The target is a DUF3168 domain-containing protein from Burkholderiales, and the sequence here may be just one domain of it.

Target sequence: MIEAIQARLRATVPALKLVGDAVGFQSAAERTPTVMPACYVITLGEKPSPNSLGNILIQQVQASIGVILVMRNLGDATGAKAQASIEALRGQVKDQIFGWVPKAGCEPLERGDSNLLAFRDGCVWWQDIYVTSFYDRSKQ

Starting binder, an 85-residue minibinder: MKSYEELFKEVFNEDFGPNEDKYNKVKKYAPLAKDYIEKNGEFDKEYFREILKKDSSFSITQKVLIVVALLRAYKKYKKQKEEEN

In silico complex, binder last:
Amino acid sequence: MIEAIQARLRATVPALKLVGDAVGFQSAAERTPTVMPACYVITLGEKPSPNSLGNILIQQVQASIGVILVMRNLGDATGAKAQASIEALRGQVKDQIFGWVPKAGCEPLERGDSNLLAFRDGCVWWQDIYVTSFYDRSKQ
Amino acid sequence: MKSYEELFKEVFNEDFGPNEDKYNKVKKYAPLAKDYIEKNGEFDKEYFREILKKDSSFSITQKVLIVVALLRAYKKYKKQKEEEN
Repeated sequence: MIEAIQARLRATVPALKLVGDAVGFQSAAERTPTVMPACYVITLGEKPSPNSLGNILIQQVQASIGVILVMRNLGDATGAKAQASIEALRGQVKDQIFGWVPKAGCEPLERGDSNLLAFRDGCVWWQDIYVTSFYDRSKQ
Repeated sequence: MKSYEELFKEVFNEDFGPNEDKYNKVKKYAPLAKDYIEKNGEFDKEYFREILKKDSSFSITQKVLIVVALLRAYKKYKKQKEEEN
């Protein structure tokens, strides 16, 4: 599921110079990224619901995915900085994944919470959460 | 010379902005890091990552940035001590 979201964003949002995973996010947090704008796609958690069927173990699982954007906030008035604004980049990502089915059997991605994670070394770190659900069935 | 805890508060304010309520939720990790550094002579980010893993007050991505802030405070603290020699 994460790989599908990453592949779609690489293919459809050329403004993203890097699309990484949780390991990439860890590395970027430890030092200023050299390639920006960057996007990191991370599973934030999964929440299964209790099984309601007596003879079959099936659980509905809600998955929360963090889409973290990192870009330099230059603060100058050139047209290039306006084009790289965090709001425009968030919109380009949303246009590609909001309502999109990330994997067969998943609900279309919905929006969760959005917030500023940090402002550090002149870089904006923004997180948009996307939510999907799917059913997980025992093979037993 | 600033204490580790004073340096951590400065790093927190730089990274996340001044916010008393958010700082109150995270400030307990500063004396833990100070104690760890005094006992071991170093900072171990994996140790603090495991400790923060248990804290339901923060998301996974916030926890990563908090551990990095603790590490950055350690680096400033160590540099400060080196400059006094």

The target's site spans a helix, bearing Phe25, Gln26, Ala29 and Glu30, and strands that include Leu44, Ile68, Leu117 to Arg120, Trp125 and Gln127. The starting binder meets it mainly through helix 4, with help from helices 1 and 3. All structures and outcomes here are computed predictions, and none comes from an assay.

## Position 16

Q: What does Phe16→Tyr do in binder helix 1?

A: It ranks worse than the start. Phenylalanine rests against target Ala118, whereas tyrosine only grazes Leu117 and Ala118. The added hydroxyl may suit this nonpolar patch poorly.

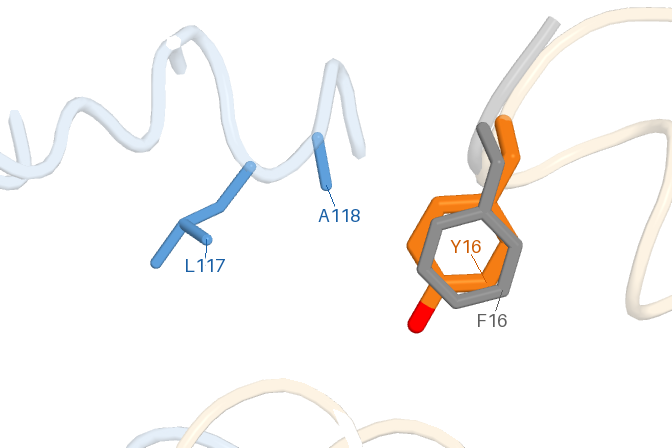
Phe16→Tyr, with the old side chain gray, the new one orange, and target Leu117 and Ala118 blue. Each close-up shows one of several predicted models, with close polar atoms joined by dashes; some don't hold up in repeat predictions, and the text doesn't count them.

## Position 15

Q: How does Asp15→His fare in helix 1?

A: It is predicted to be neutral and is not kept. Both residues lie against target Arg120 and form a backbone-to-backbone hydrogen bond with Phe119, which needs no particular side chain. Binder Arg72 gains a salt bridge to target Asp121, without net benefit.

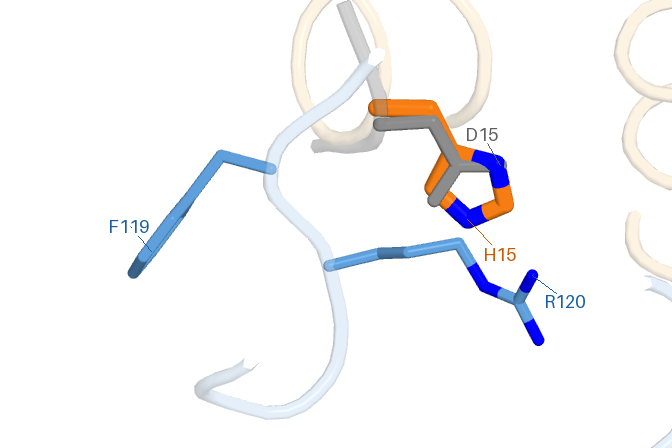
Asp15→His beside target Phe119 and Arg120.

## Position 60

Q: What about Ile60→Phe in helix 4?

A: The design ranks about the same, so the start remains the current lead. Contact moves from target Leu44 to Ala22 and Ile42, apparently an even trade of nonpolar surfaces.

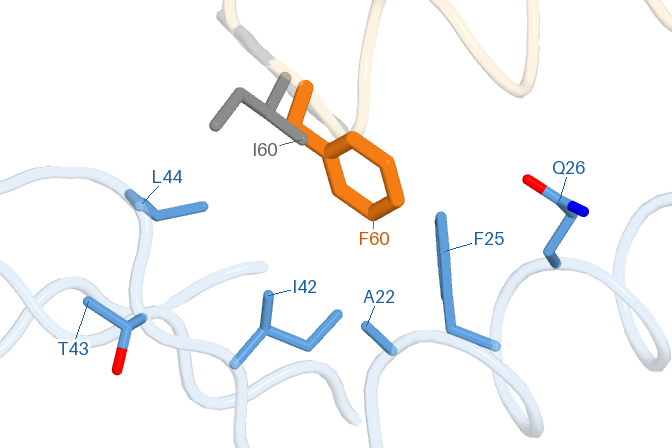
Ile60→Phe near target Ala22, Ile42 and Leu44.

## Position 49

Q: What follows from Arg49→Tyr in helix 3?

A: This design ranks better and becomes the current lead. Arginine has no lasting target contact, while tyrosine lies against target Gln26 and Glu30 and hydrogen-bonds to Glu30, probably extending the interface usefully. Binder Leu65 loses contact with target Trp125, but it also does so in the preceding designs, whatever their outcome.

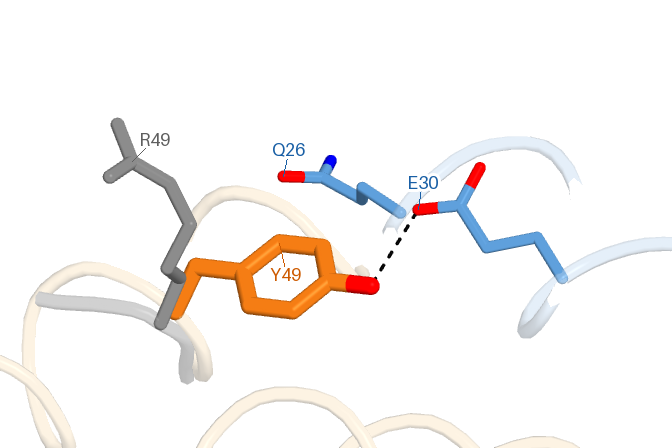
Arg49→Tyr beside target Gln26 and Glu30.

## Positions 14 and 61

Q: How does Glu14→Tyr + Thr61→Phe compare?

A: It ranks far worse, and the binder cannot be placed reliably. In the current lead, Glu14 of helix 1 only brushes target Phe119, while Thr61 of helix 4 nestles against Phe25 and Ile68 and hydrogen-bonds to Gln127. Phenylalanine cannot make that bond and may be too large, though either replacement could be responsible.

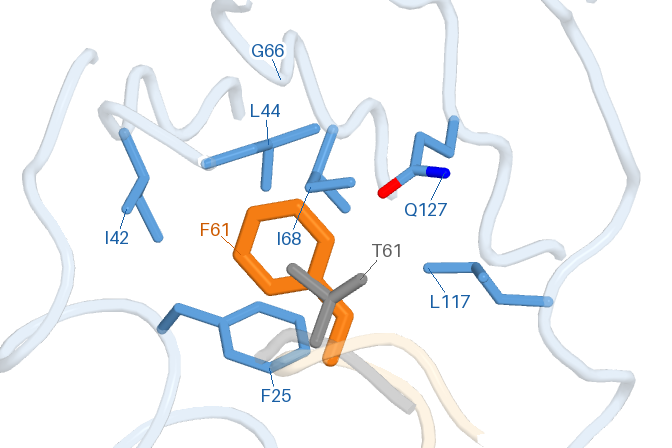
Thr61→Phe among target Phe25, Ile68 and Gln127.

## Positions 13 and 59

Q: What is the effect of Asn13→Lys + Ser59→Met?

A: The pair is predicted to be beneficial, and both are carried forward. Position 13, in helix 1, has no stable target contact before or after. At loop position 59, methionine lightly reaches target Leu44, Gln127 and Ile129, where serine makes no regular contact. Its longer, nonpolar side chain may help, but neither replacement is tested alone.

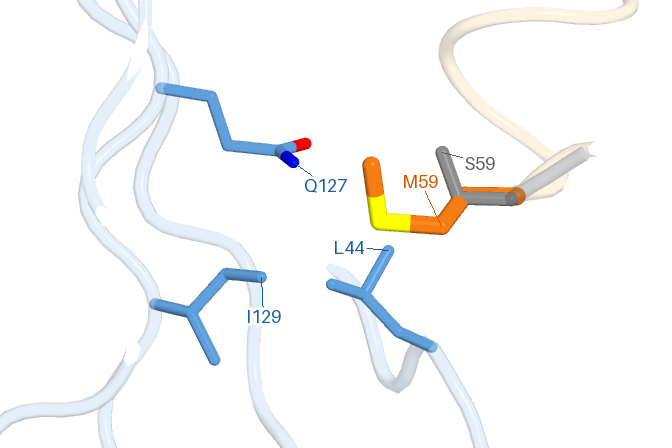
Ser59→Met near target Leu44, Gln127 and Ile129.

## Position 49

Q: What happens with Tyr49→Ser?

A: The design ranks worse, so tyrosine stays. Serine also has a hydroxyl, but seems too short to reach target Gln26 and Glu30. New contacts from binder Thr61 to target Gln127 and binder Leu65 to target Ala29 do not compensate.

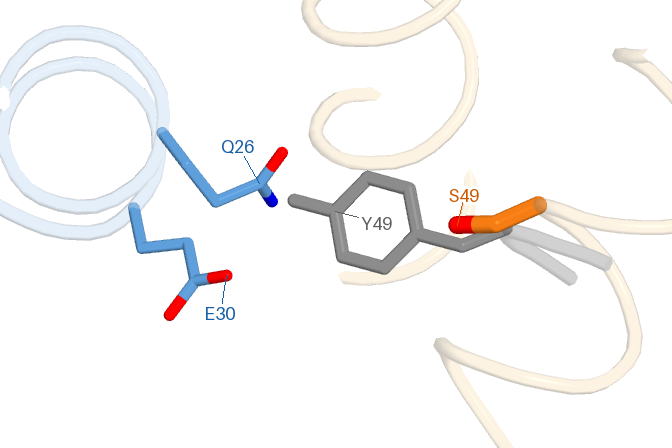
Tyr49→Ser with target Gln26 and Glu30.

## Position 64

Q: How does Val64→Arg fare in helix 4?

A: It is predicted to be deleterious. Arginine retains valine's contacts with target Phe25 and Gln26 and adds a hydrogen bond to Gln26, so the contacts do not explain the result. Accommodating a long, charged side chain may cost more than the bond returns.

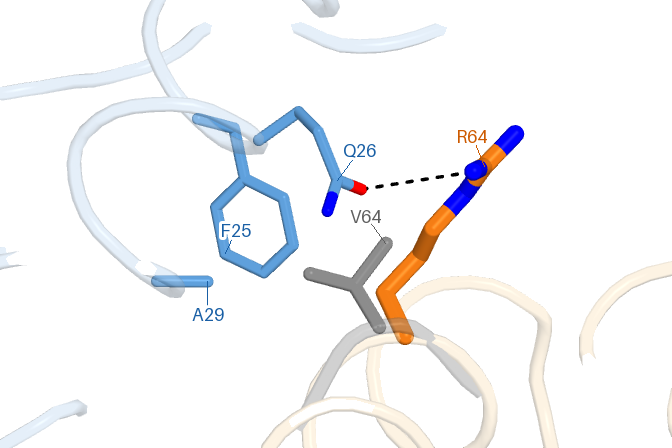
Val64→Arg beside target Phe25, Gln26 and Ala29.

## Position 64

Q: What does Val64→Phe do?

A: It too ranks worse, although it still sits against target Phe25 and Gln26. Since charged and nonpolar replacements both lose to the smaller valine, bulk is a plausible shared cause.

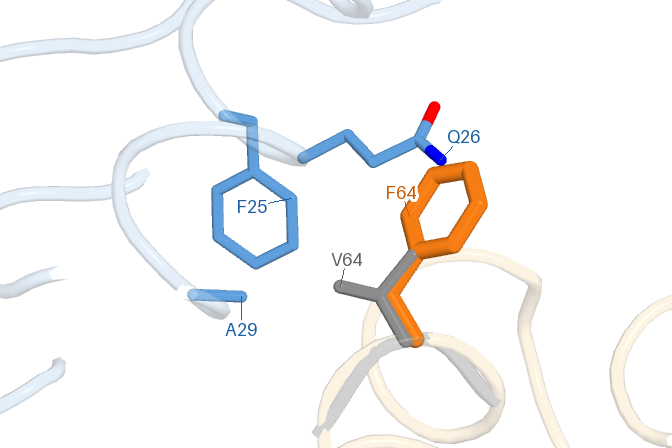
Val64→Phe beside target Phe25, Gln26 and Ala29.

## Positions 15 and 61

Q: What comes of Asp15→Leu + Thr61→Leu?

A: The design ranks far worse, with no trustworthy bound arrangement. Leucine at 15 could in principle keep the backbone bond to target Phe119, but leucine at 61 lacks a hydroxyl for target Gln127. That casts suspicion on position 61 without isolating it.

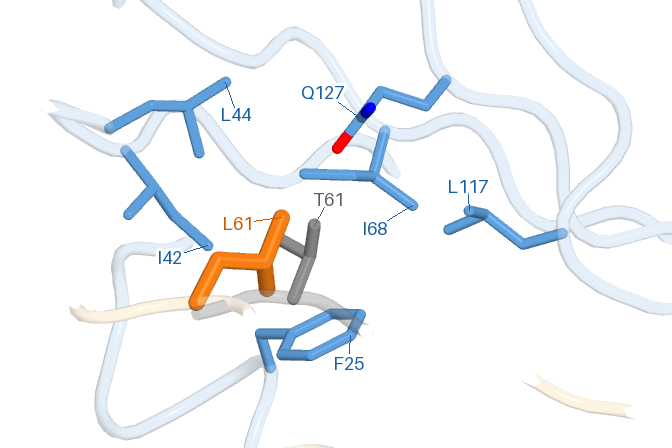
Thr61→Leu among target Phe25, Ile68 and Gln127.

## Position 65

Q: How does Leu65→Phe in helix 4 compare?

A: It ranks level with the current lead and is not adopted. The ring keeps target Phe25 and Leu117 and adds Ala29, Ala118 and Trp125, while binder Phe16, Met59 and Thr61 also gain contacts. However, binder Asp15 loses its packing against target Arg120, as does binder Val68 against target Ala29, so the changes may cancel.

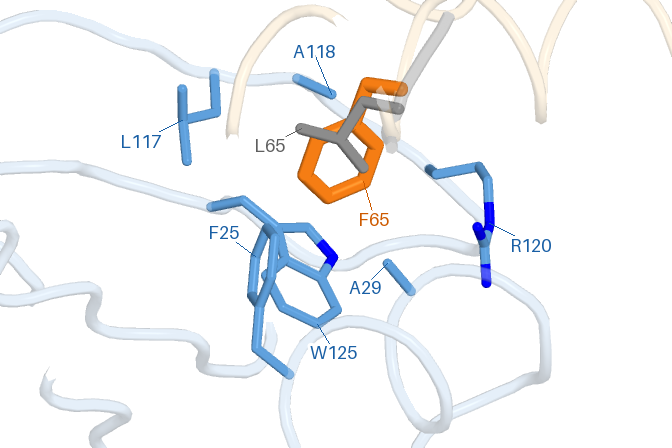
Leu65→Phe among target Phe25, Ala29, Leu117, Ala118 and Trp125.

## Position 16

Q: What about Phe16→Met?

A: This replacement is predicted to be neutral, and phenylalanine stays. Packing against target Ala118 gives way to glancing contact with Leu117 and Ala118. Tyrosine loosens the contact similarly yet ranks worse, suggesting that nonpolar character matters more here than close packing.

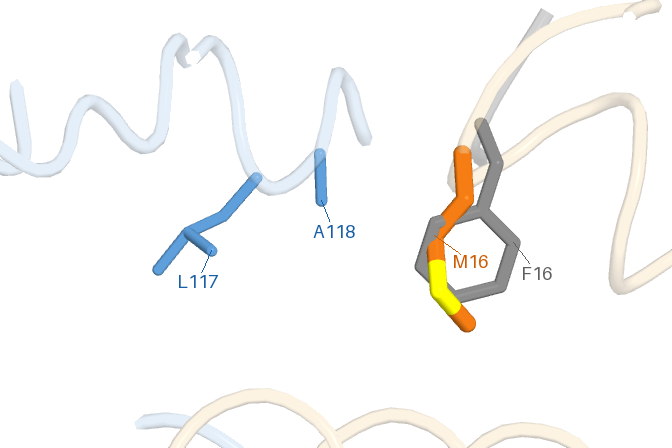
Phe16→Met near target Leu117 and Ala118.

## Positions 61 and 65

Q: What is the effect of Thr61→His + Leu65→Tyr?

A: It is predicted to be strongly deleterious, and no dependable complex emerges. Both original residues touch target Phe25, so larger, polar rings may crowd that surface and disrupt the bond to target Gln127. Their separate effects are unknown.

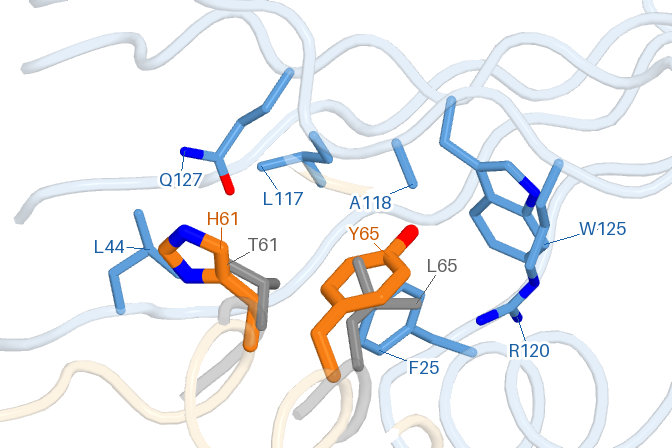
Thr61→His + Leu65→Tyr among target Phe25, Leu117, Trp125 and Gln127.

## Position 49

Q: How does Tyr49→Ile fare?

A: It ranks worse. Isoleucine only skims target Gln26 and loses Glu30, although binder Leu65 gains contact with target Ala29. Hydrophobicity alone seems no substitute for tyrosine's reach and hydroxyl.

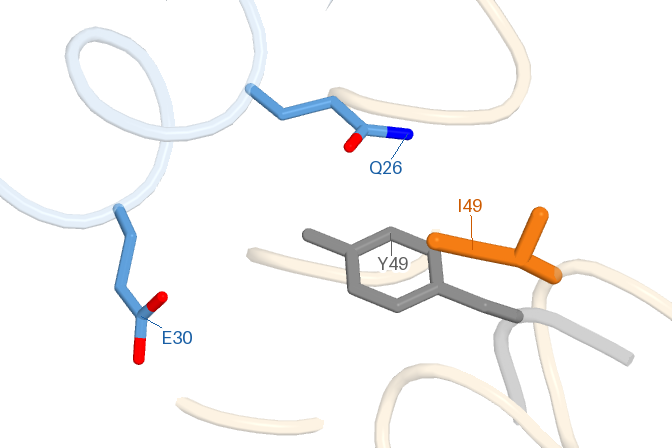
Tyr49→Ile with target Gln26 and Glu30.

## Position 68

Q: What does Val68→Thr do in helix 4?

A: The design ranks better and becomes the current lead. Threonine, similar in shape to valine, preserves contact with target Ala29 and Glu30 and adds a hydrogen bond to target Arg120. That arginine also gains a salt bridge with binder Asp15 and a hydrogen bond to the backbone of binder Leu65. The hydroxyl may help organize this polar network.

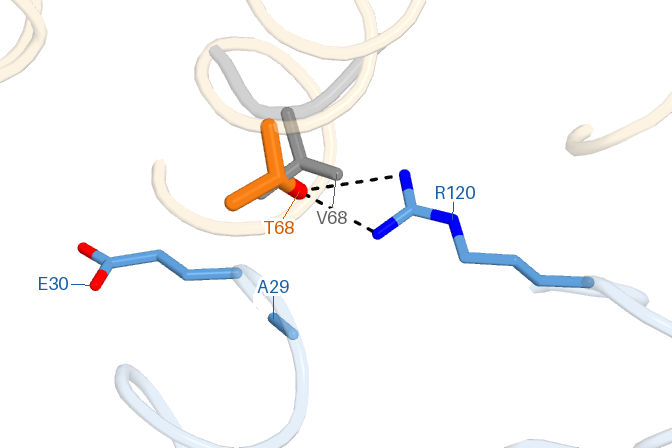
Val68→Thr beside target Ala29, Glu30 and Arg120.

## Positions 49 and 72

Q: What follows from Tyr49→Ser + Arg72→Glu?

A: The pair is predicted to be deleterious. Serine again loses target Gln26 and Glu30. In helix 4, glutamate removes a positive charge near target Arg120, but gives up Arg72's packing there and its salt bridge to target Asp121, finding no regular partner. Tyr49→Ser already ranks worse alone, so the part played by Arg72→Glu is uncertain.

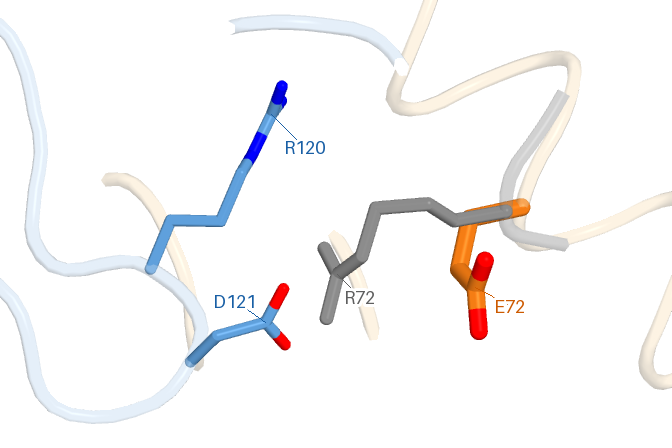
Arg72→Glu near target Arg120 and Asp121.

## Position 15

Q: How does Asp15→His compare with Thr68 in place?

A: It again ranks about the same and is not kept. The backbone bond to target Phe119 and packing against Arg120 persist, while a hydrogen bond to Arg120 replaces the salt bridge. A negative charge therefore seems dispensable here.

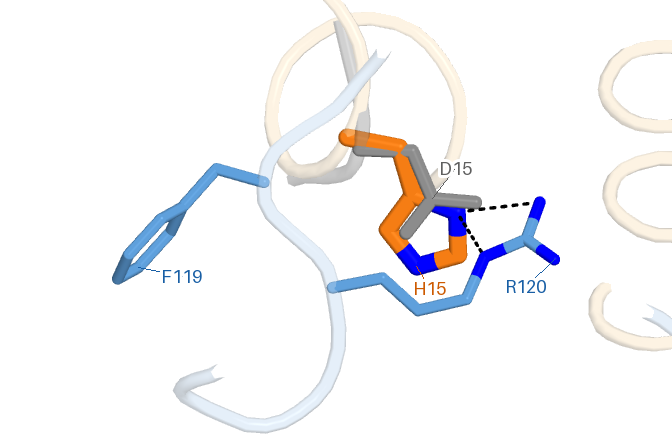
Asp15→His with target Phe119 and Arg120.

## What the target wants

The best design overall carries Asn13→Lys + Arg49→Tyr + Ser59→Met + Val68→Thr. It ranks far better than the start, and its interface is predicted with confidence.

Final sequence: MKSYEELFKEVFKEDFGPNEDKYNKVKKYAPLAKDYIEKNGEFDKEYFYEILKKDSSFMITQKVLIVTALLRAYKKYKKQKEEEN

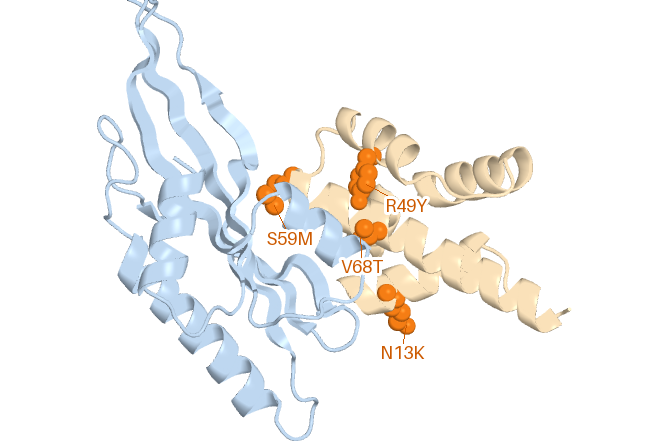
The final complex, with the target pale blue, the binder pale orange, and side chains that differ from the start as orange spheres.

The predictions favor a binder whose helix 4 presents modestly sized side chains around target Phe25: Thr61, which also bonds to target Gln127, a compact Val64, and a nonpolar residue at 65. Binder positions 60 and 65 tolerate phenylalanine without gain.

Around this core, they favor side chains that both pack and hydrogen-bond, with binder Tyr49 bonding to target Glu30 and binder Thr68 to target Arg120. Binder position 15 pairs with the backbone of target Phe119 as either aspartate or histidine, and position 16 accepts nonpolar phenylalanine or methionine. Binder Lys13 and Met59 are supported only as a pair. Salt bridges from binder Lys45 and Arg72 to target Glu30 and Asp121, respectively, complete the modelled interface, though their individual value is untested.

The predictions disfavor tyrosine at binder position 16, large residues at 64, and arginine, serine or isoleucine at 49. Enlarging Thr61 calls for the most caution: every design that does so ranks far worse, although each also carries another replacement.